# An antibody Fv against an EVE domain-containing protein

The target was an EVE domain-containing protein from Alphaproteobacteria. Its site spanned a short helical stretch, neighbouring strands and several loops, mixing charged side chains with glycines and serines.

Target sequence: MTTRYWIGVASRDHVKAAESGGFCQFRHGRTAPIRRLSTGDGVVYYSPRERMGEGAYVRAFTAIGEIRSGTAYHAEQSACFDPWRRDVDYRSANDAPIAPLLGQLSFVRENPNWGLLMRQGFFEITQTDFDAIAKAMGKRPPSPAGGVE

Starting Fv: VH: EVQLQESGPSLVKPSQTLSLTCSVTGDSLNPVRMSWIRKFPGNKLEYMGYILKNGKTQYHPSLKSRISITRDTSKNQYYLQLNSVTTEDTATYYCASRSDAVWGAGTTVTVSS VL: DIVLTQSPATLSVTPGDSVSLSCRASQSIDKGLHWYQQKSHESPRLLIKYASKLESGIPSRFSGSGSGTDFTLSINSVETEDFGMYFCQQDYSYPYTFGGGTKLEIK

In silico complex, binder last:
């Protein structure tokens, strides 16, 4: 049994809602991404913007965790939107900008059109890439105004 | 590393409310989940419940009518309240974070007249 | 409620022995089983997540296996610091439950 690792793409506000609720959903709530997940798989969210549409740019990894045991379920998020979800044990982590990591990430180096992967909203990555992202997200961000830490 | 420390009374009388605090210190102060778990005399462990970052709680069904798990993020503290205690609530109480990988030292509470 | 049954209740061994501890669930819990060690006067220590994933900082002599209802914690060449209580815990279905424990003691 080999643990698999995944990136999902969503605006930061949606990622923080999912993180705060202890779940994940991908590609606008589609079933297919969720059915590929196994208990213990690593998941990380990338956020291009703060909010969908006109939100400020974020361009960072914004949540990271492991898929919990249990099964996929159908949630009622709004009257017209019932996404498929899995529960996630999210780590305490900081946002990590993607720019410093681009040279290390194999999915970037091996895919000239990696922006297309990001637009798909859900794709598999290597353990090496996941670990590099996890390490970056474990670092404390610099204080504003050069303050005390 | 995150560190957790439970605090509260060591002795509570039957029918009273047990109130415990879990204080969070260290590098990461915003856990996504904080759990409360207790260990009875005789080494039996019970998962009492948890609170998520969005305030959602999950409680053991046998405790649901008398348990409350809350938090104050400005103080980096999490709270357990257990109403109407009996001697059967005598236990060591733990908080745990990082998906139950990091546990506090525990605080022993005796419920006795 | 999902009942976890640990066996044996007590296991007496000499340092250097290799041992296996059993945990059986009353229904399938997939890989939603975790192993903890608790020594006297200490809080529980997570050893294994999701049946087989070794937690960071845990010696490689510990390993876990199983899926569904039957799970095993193995210790290859027990060391003196390994004596204590071992608990399995499931988070597949609420309420989350613990096994009754196995005491690993010196022969």
């Amino acid at each position: 049994m080999t643990t698999r690792y995944w990136i999902g793409v969503a605006s930061r506000d949606h990622v923080k809602a999912a993180e705060s609720g202890g779940f994940c959903q991908f590609r606008h709530g589609r079933t297919a991404p969720i059915r590929r997940l196994s208990t213990g798989d690593g998941v990380v969210y990338y956020s291009p913007r703060e909010r969908m549409g006109e939100g400020a740019y974020v361009r960072a990894f914004t949540a990271i965790g492991e898929i919990r045991s249990g099964t996929a379920y159908h949630a009622e998020q709004s009257a017209c939107f019932d996404p498929w979800r899995r529960d996630v044990d999210y780590r305490s982590a900081n946002d990590a900008p993607i720019a410093p990591l681009l040279g290390q990430l194999s999915f970037v180096r091996e895919n000239p059109n990696w922006g297309l992967l990001m637009r798909q909203g859900f794709f598999e990555i290597t353990q090496t890439d996941f670990d590099a992202i996890a390490k970056a997200m474990g670092k404390r961000p610099p204080s504003p105004a050069g303050g005390v830490e | 590393e995150v560190q957790l420390q439970e605090s509260g009374p060591s002795l509570v009388k039957p029918s009273q409310t047990l109130s415990l605090t879990c204080s969070v210190t260290g590098d990461s102060l915003n856990p996504v989940r904080m759990s409360w778990i207790r260990k009875f005399p005789g080494n039996k462990l019970e998962y009492m419940g948890y609170i998520l970052k969005n305030g959602k709680t999950q409680y053991h069904p046998s405790l649901k009518s008398r348990i409350s798990i809350t938090r104050d993020t400005s103080k980096n503290q999490y709270y357990l309240q257990l109403n109407s205690v009996t001697t059967e609530d005598t236990a060591t109480y733990y908080c745990a974070s990082r998906s139950d990988a990091v546990w506090g030292a525990g605080t022993t509470v005796t419920v006795s007249s | 409620d999902i009942v976890l049954t640990q066996s044996p209740a007590t296991l007496s061994v000499t340092p250097g022995d290799s041992v296996s501890l059993s945990c059986r669930a009353s229904q399938s819990i997939d890989k939603g089983l975790h192993w903890y060690q608790q020594k006297s006067h200490e809080s529980p220590r997570l050893l294994i997540k999701y049946a087989s994933k070794l937690e960071s900082g845990i010696p490689s002599r510990f390993s876990g296996s199983g899926s569904g209802t039957d799970f095993t914690l193995s210790i290859n060449s027990v060391e003196t610091e390994d004596f204590g209580m071992y608990f399995c815990q499931q988070d597949y279905s609420y309420p989350y439950t613990f096994g009754g424990g196995t005491k690993l003691e010196i022969k």

All structures and outcomes here were predicted by a structural model and remain plausible but untested. Residues are numbered sequentially along each chain; H: and L: mark the antibody's heavy and light chains, and target residues have no prefix. Each round was compared with the baseline, the best design up to then.

## CDR-H2 and the light-chain loops

Round 1 combined H:Lys53His and L:Lys53Leu. The heavy-chain lysine had rested against Ser20, while the light-chain one hydrogen-bonded to the Gly40 backbone. The pair came out far behind in the prediction and was dropped. The model could not place this variant reliably. Leucine cannot donate a side-chain hydrogen bond, but either swap could have been responsible.

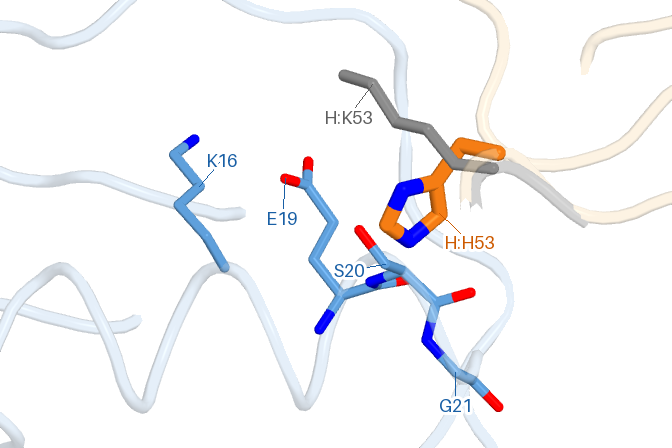
H:Lys53His laid onto the baseline pose near Glu19, Ser20 and Gly21, with the old side chain gray, the new one orange and target residues blue. Dashes in these pictures mark polar contacts in a single prediction; the text counts only contacts that most of the models share.

Round 2 tried L:Tyr50Arg, replacing a ring that lay against Thr39, Gly40 and Arg68 and hydrogen-bonded to Asp89. Predicted binding was much weaker, and the tyrosine stayed. Again no dependable pose emerged. Arginine probably could not reproduce the ring's fit, and may also have been repelled by Arg68.

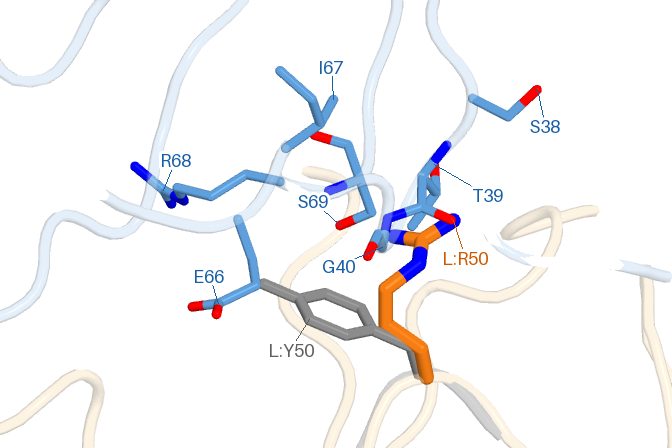
L:Tyr50Arg laid onto the baseline pose beside Thr39, Gly40 and Arg68.

In round 3, L:Tyr92Asn removed a ring resting on Ser69 and Gly70. The prediction hardly moved, so the baseline stood. Asparagine still touched Ser69, and L:Lys31 gained a hydrogen bond to the Met1 backbone. This loop apparently did not need an aromatic partner.

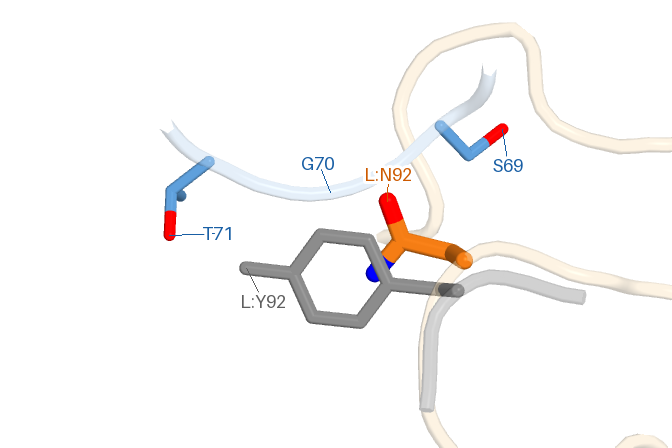
L:Tyr92Asn beside Ser69, Gly70 and Thr71.

## CDR-H1 and CDR-H3

Round 4 made H:Val32His, where valine had sat against Glu19 and Tyr90. It came out far ahead in the prediction and became the baseline. Histidine kept those contacts and added a hydrogen bond to Glu19, although H:Asn54 lost one to the Ser20 backbone. The new bond may have helped, but so might simply removing valine's branched side chain.

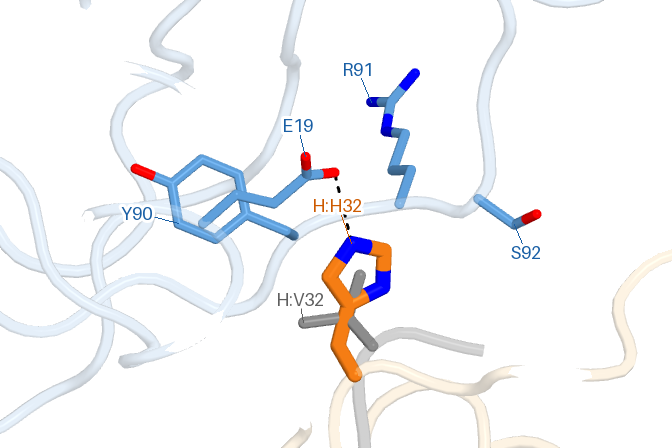
H:Val32His with Glu19, Tyr90, Arg91 and Ser92.

Round 5 paired H:Arg98Phe with H:Ser99Ala. The arginine had no lasting target contact, whereas the serine touched and hydrogen-bonded to Asp89. Predicted binding was stronger, and both swaps were carried forward. Phenylalanine made no persistent contact either, and alanine only grazed Tyr90, so the contacts did not explain the gain. The loop may have settled differently, but neither swap could be credited alone.

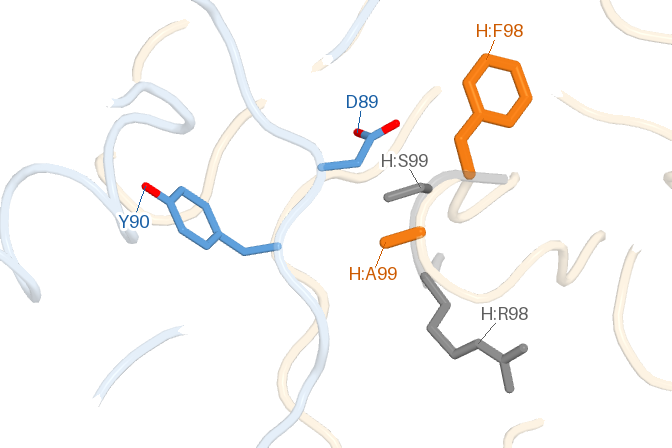
H:Arg98Phe and H:Ser99Ala near Asp89 and Tyr90.

## The light chain along the Glu66 to Ser69 stretch

Round 6 introduced L:Gly32Arg at a glycine that just brushed Ser69. The variant fell far behind in the prediction and was set aside. Its placement on the target was uncertain; there was probably too little room for a long, positive side chain so near Arg68.

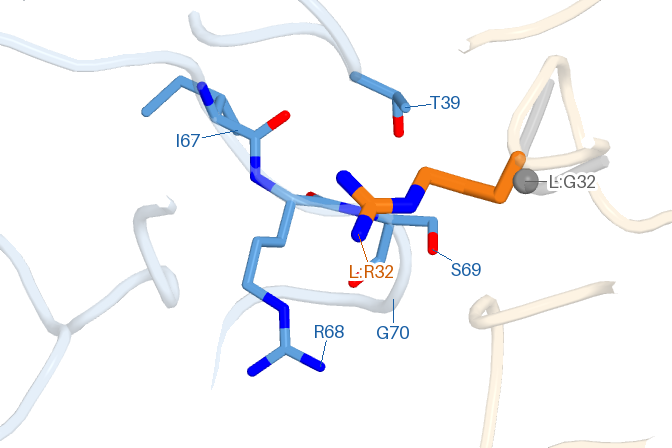
L:Gly32Arg laid onto the baseline pose near Ile67, Arg68 and Ser69.

Round 7 brought together L:Tyr50Thr and L:Tyr96Asn. L:Tyr50 now lay against Thr39, Gly40 and Glu66, still bonded to Asp89, while L:Tyr96 hydrogen-bonded to Arg68. Predicted binding was weaker, and both tyrosines were retained. Threonine touched only Thr39, and asparagine held no regular contact. The pose shifted, giving backbone hydrogen bonds from H:Lys53 to Ser20 and from L:Tyr92 to Ser69. These apparently could not make up for the shorter side chains, whose separate costs were unresolved.

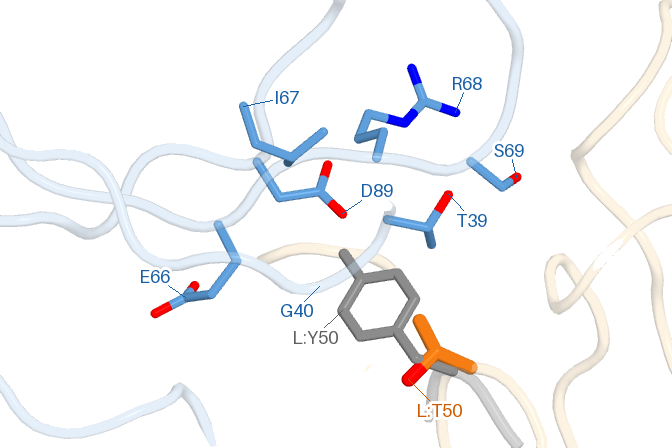
L:Tyr50Thr with Thr39, Gly40, Glu66 and Asp89.

## The heavy chain at the helix

Round 8 combined H:His32Arg and H:Leu52Tyr. Histidine had bonded to Glu19 and leaned on it and Tyr90, while leucine covered Gly21. The prediction put this pair far behind, leaving the baseline unchanged. Arginine hydrogen-bonded to Ser92 instead, and tyrosine merely skimmed Arg68. H:Lys53 gained contact with Glu19, and L:Tyr50 with Arg68. Both replacements had left the original partners, suggesting a poor fit for one or both.

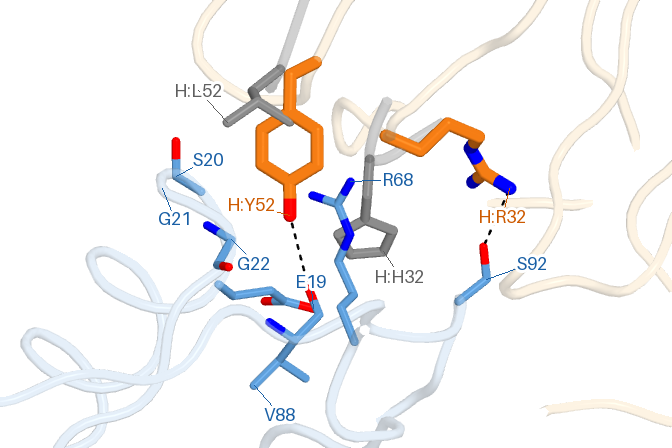
H:His32Arg and H:Leu52Tyr near Glu19, Gly21, Arg68 and Ser92.

Round 9 tested H:His32Tyr on the same histidine between Glu19 and Tyr90. It came out level in the prediction and was not adopted. Tyrosine lay against Gly22 and Tyr90 without the Glu19 bond. Elsewhere, H:Glu1 formed a backbone hydrogen bond with Gly138, H:Ser28 met Ala93, and H:Asp100 met Arg91. Either these compensated or the Glu19 bond was worth little.

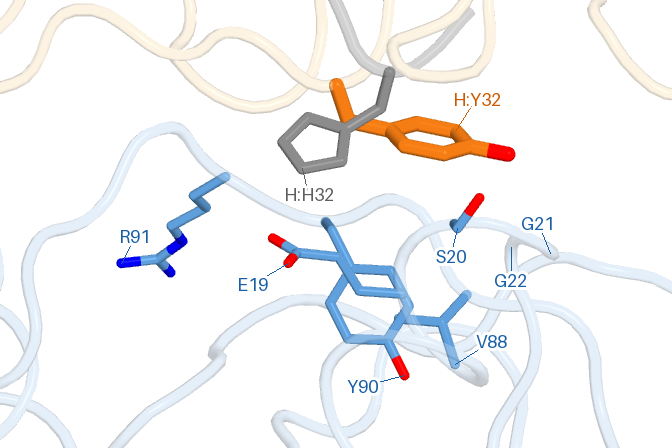
H:His32Tyr with Glu19, Gly22 and Tyr90.

## The light chain around Thr39 and Gly70

In round 10, L:Tyr50Gly removed the side chain that covered Thr39, Gly40 and Glu66 and bonded to Asp89. Predicted binding was far weaker, so the swap was discarded. Glycine kept no stable contact, and the pose moved. Together with the arginine and threonine variants, this suggested that the site favored both tyrosine's broad ring and its hydroxyl.

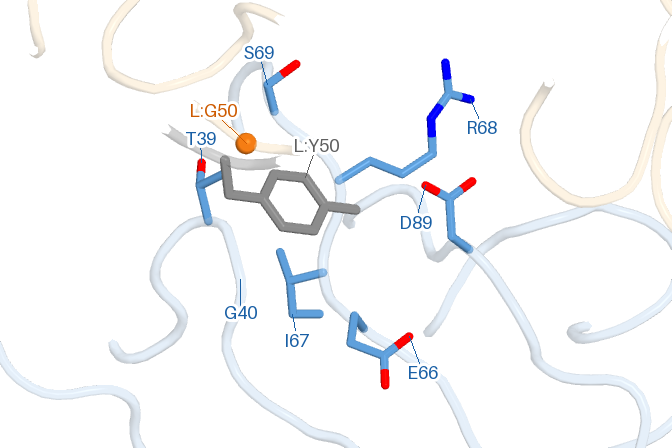
L:Tyr50Gly beside Thr39, Gly40, Glu66 and Asp89.

Round 11 made L:Tyr92Gln, where the ring now touched Ser69, Gly70 and Thr71. Predicted binding was essentially unchanged, and the baseline kept its tyrosine. In a shifted pose, glutamine rested on Gly70 and hydrogen-bonded to its backbone. As with asparagine, an amide seemed an adequate substitute against this loop.

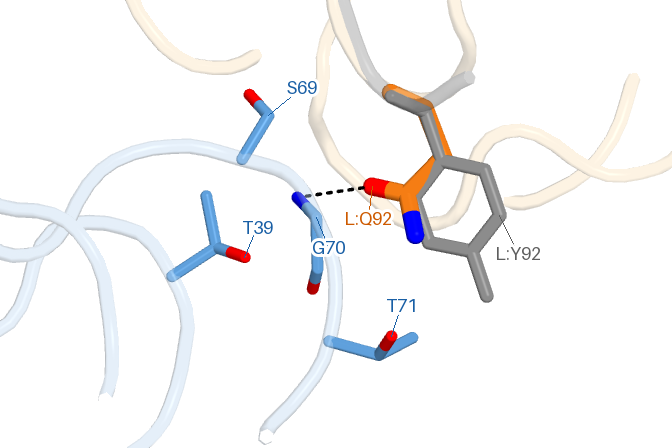
L:Tyr92Gln near Ser69, Gly70 and Thr71.

Round 12 tried L:Lys31Tyr at a lysine lying against Thr39. This came out far behind in the prediction and went no further. Tyrosine contacted Met1 instead, the pose shifted, and L:Tyr50 gained a hydrogen bond to the Ile67 backbone. A rigid ring perhaps could not follow the surface as lysine's flexible chain had.

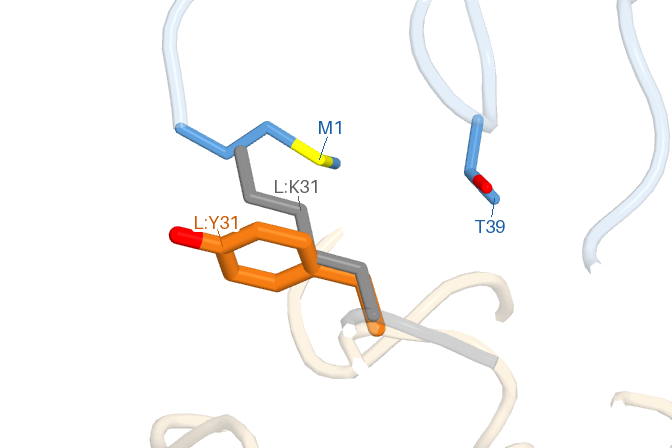
L:Lys31Tyr with Met1 and Thr39.

## Around Arg68, Asp89 and Tyr90

Round 13 introduced H:Arg33Tyr. The arginine formed a salt bridge with Asp89 while sitting close to the like-charged Arg68. Predicted binding was much weaker, and arginine stayed. Tyrosine made only glancing contact with those residues, so losing the salt bridge probably outweighed any relief from repulsion.

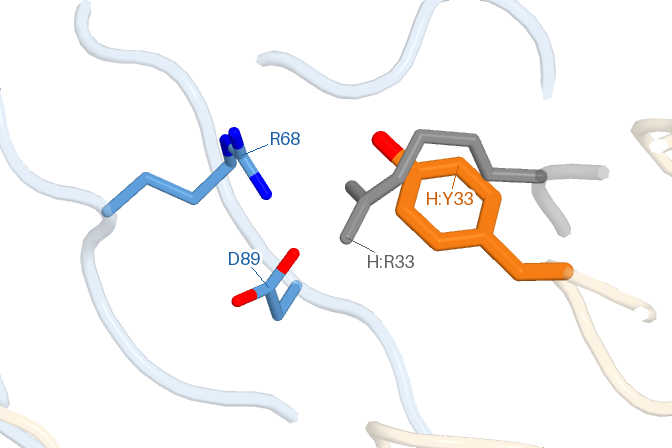
H:Arg33Tyr beside Arg68 and Asp89.

In round 14, L:Asp91Ala replaced an aspartate hydrogen-bonded to Ser69. The variant landed far behind in the prediction and was rejected. The model found no convincing placement for it. The carboxylate had likely held Ser69 and helped balance the positive charge of nearby Arg68, neither of which a methyl group can do.

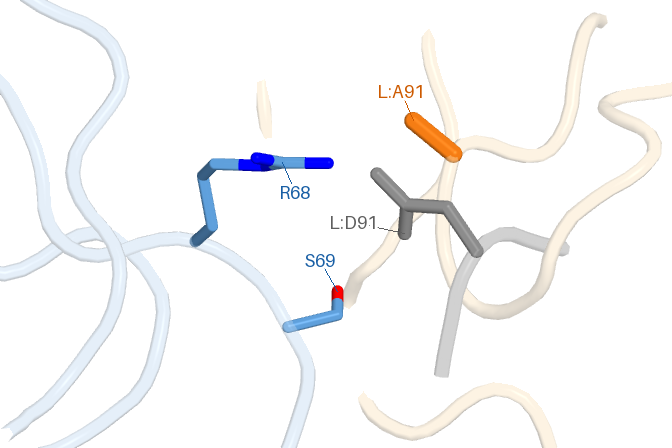
L:Asp91Ala laid onto the baseline pose beside Arg68 and Ser69.

Round 15 made H:His32Ala, removing the ring that contacted Glu19 and Tyr90 and bonded to the glutamate. It came out ahead in the prediction and became the baseline. Alanine touched only Tyr90, while H:Asn30 gained a backbone hydrogen bond to Ser92. The Glu19 bond was therefore dispensable. Since histidine, tyrosine and alanine all did better than valine, its branching near the backbone may have hindered the loop, with alanine allowing the closest approach.

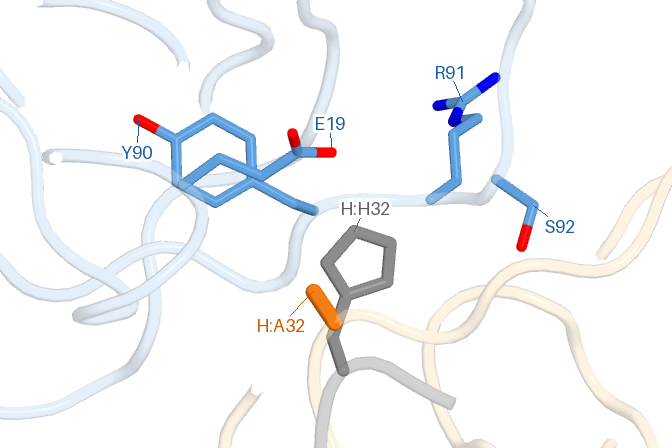
H:His32Ala with Glu19, Tyr90 and Ser92.

## The resulting interface

The best design overall came from round 15 and differed from the start by H:Val32Ala, H:Arg98Phe and H:Ser99Ala. Its predicted binding was far stronger than the starting Fv's, and its interface was modelled with confidence.

Final Fv: VH: EVQLQESGPSLVKPSQTLSLTCSVTGDSLNPARMSWIRKFPGNKLEYMGYILKNGKTQYHPSLKSRISITRDTSKNQYYLQLNSVTTEDTATYYCASFADAVWGAGTTVTVSS VL: DIVLTQSPATLSVTPGDSVSLSCRASQSIDKGLHWYQQKSHESPRLLIKYASKLESGIPSRFSGSGSGTDFTLSINSVETEDFGMYFCQQDYSYPYTFGGGTKLEIK

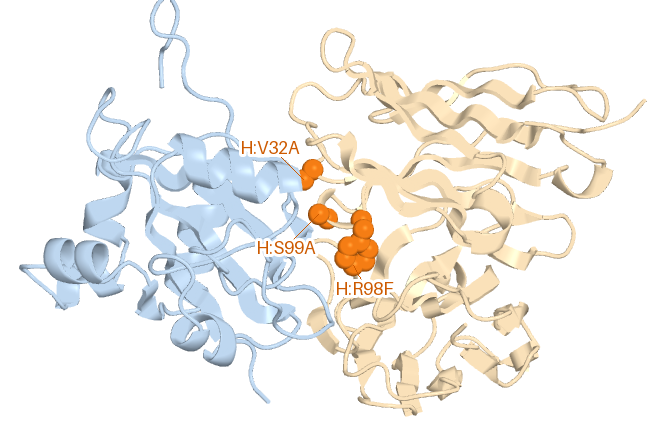
The whole final complex, with the target pale blue, the binder pale orange and side chains that differ from the start as orange spheres.

The predictions favor a light-chain core with tyrosine at L:50, covering Thr39, Gly40 and Glu66 and reaching Asp89, and aspartate at L:91, bonding to Ser69 and, in the final model, forming a salt bridge with Arg68. Beside them they favor glycine at L:32 and flexible lysine at L:31, while L:92 accepts tyrosine or an amide.

On the heavy chain, they favor a small residue at H:32 against Tyr90, and H:Phe98 with H:Ala99, both of which ended up against Asp89. Arginine is preferred to tyrosine at H:33, although its Asp89 salt bridge was absent from the final model. H:Leu52, H:Lys53, L:Lys53 and L:Tyr96 are reasonable to keep, though they were changed only in paired swaps. The predictions argue against shrinking L:Tyr50, replacing L:Asp91 with alanine, putting a ring at L:31, or crowding Arg68 with arginine at L:32 or L:50.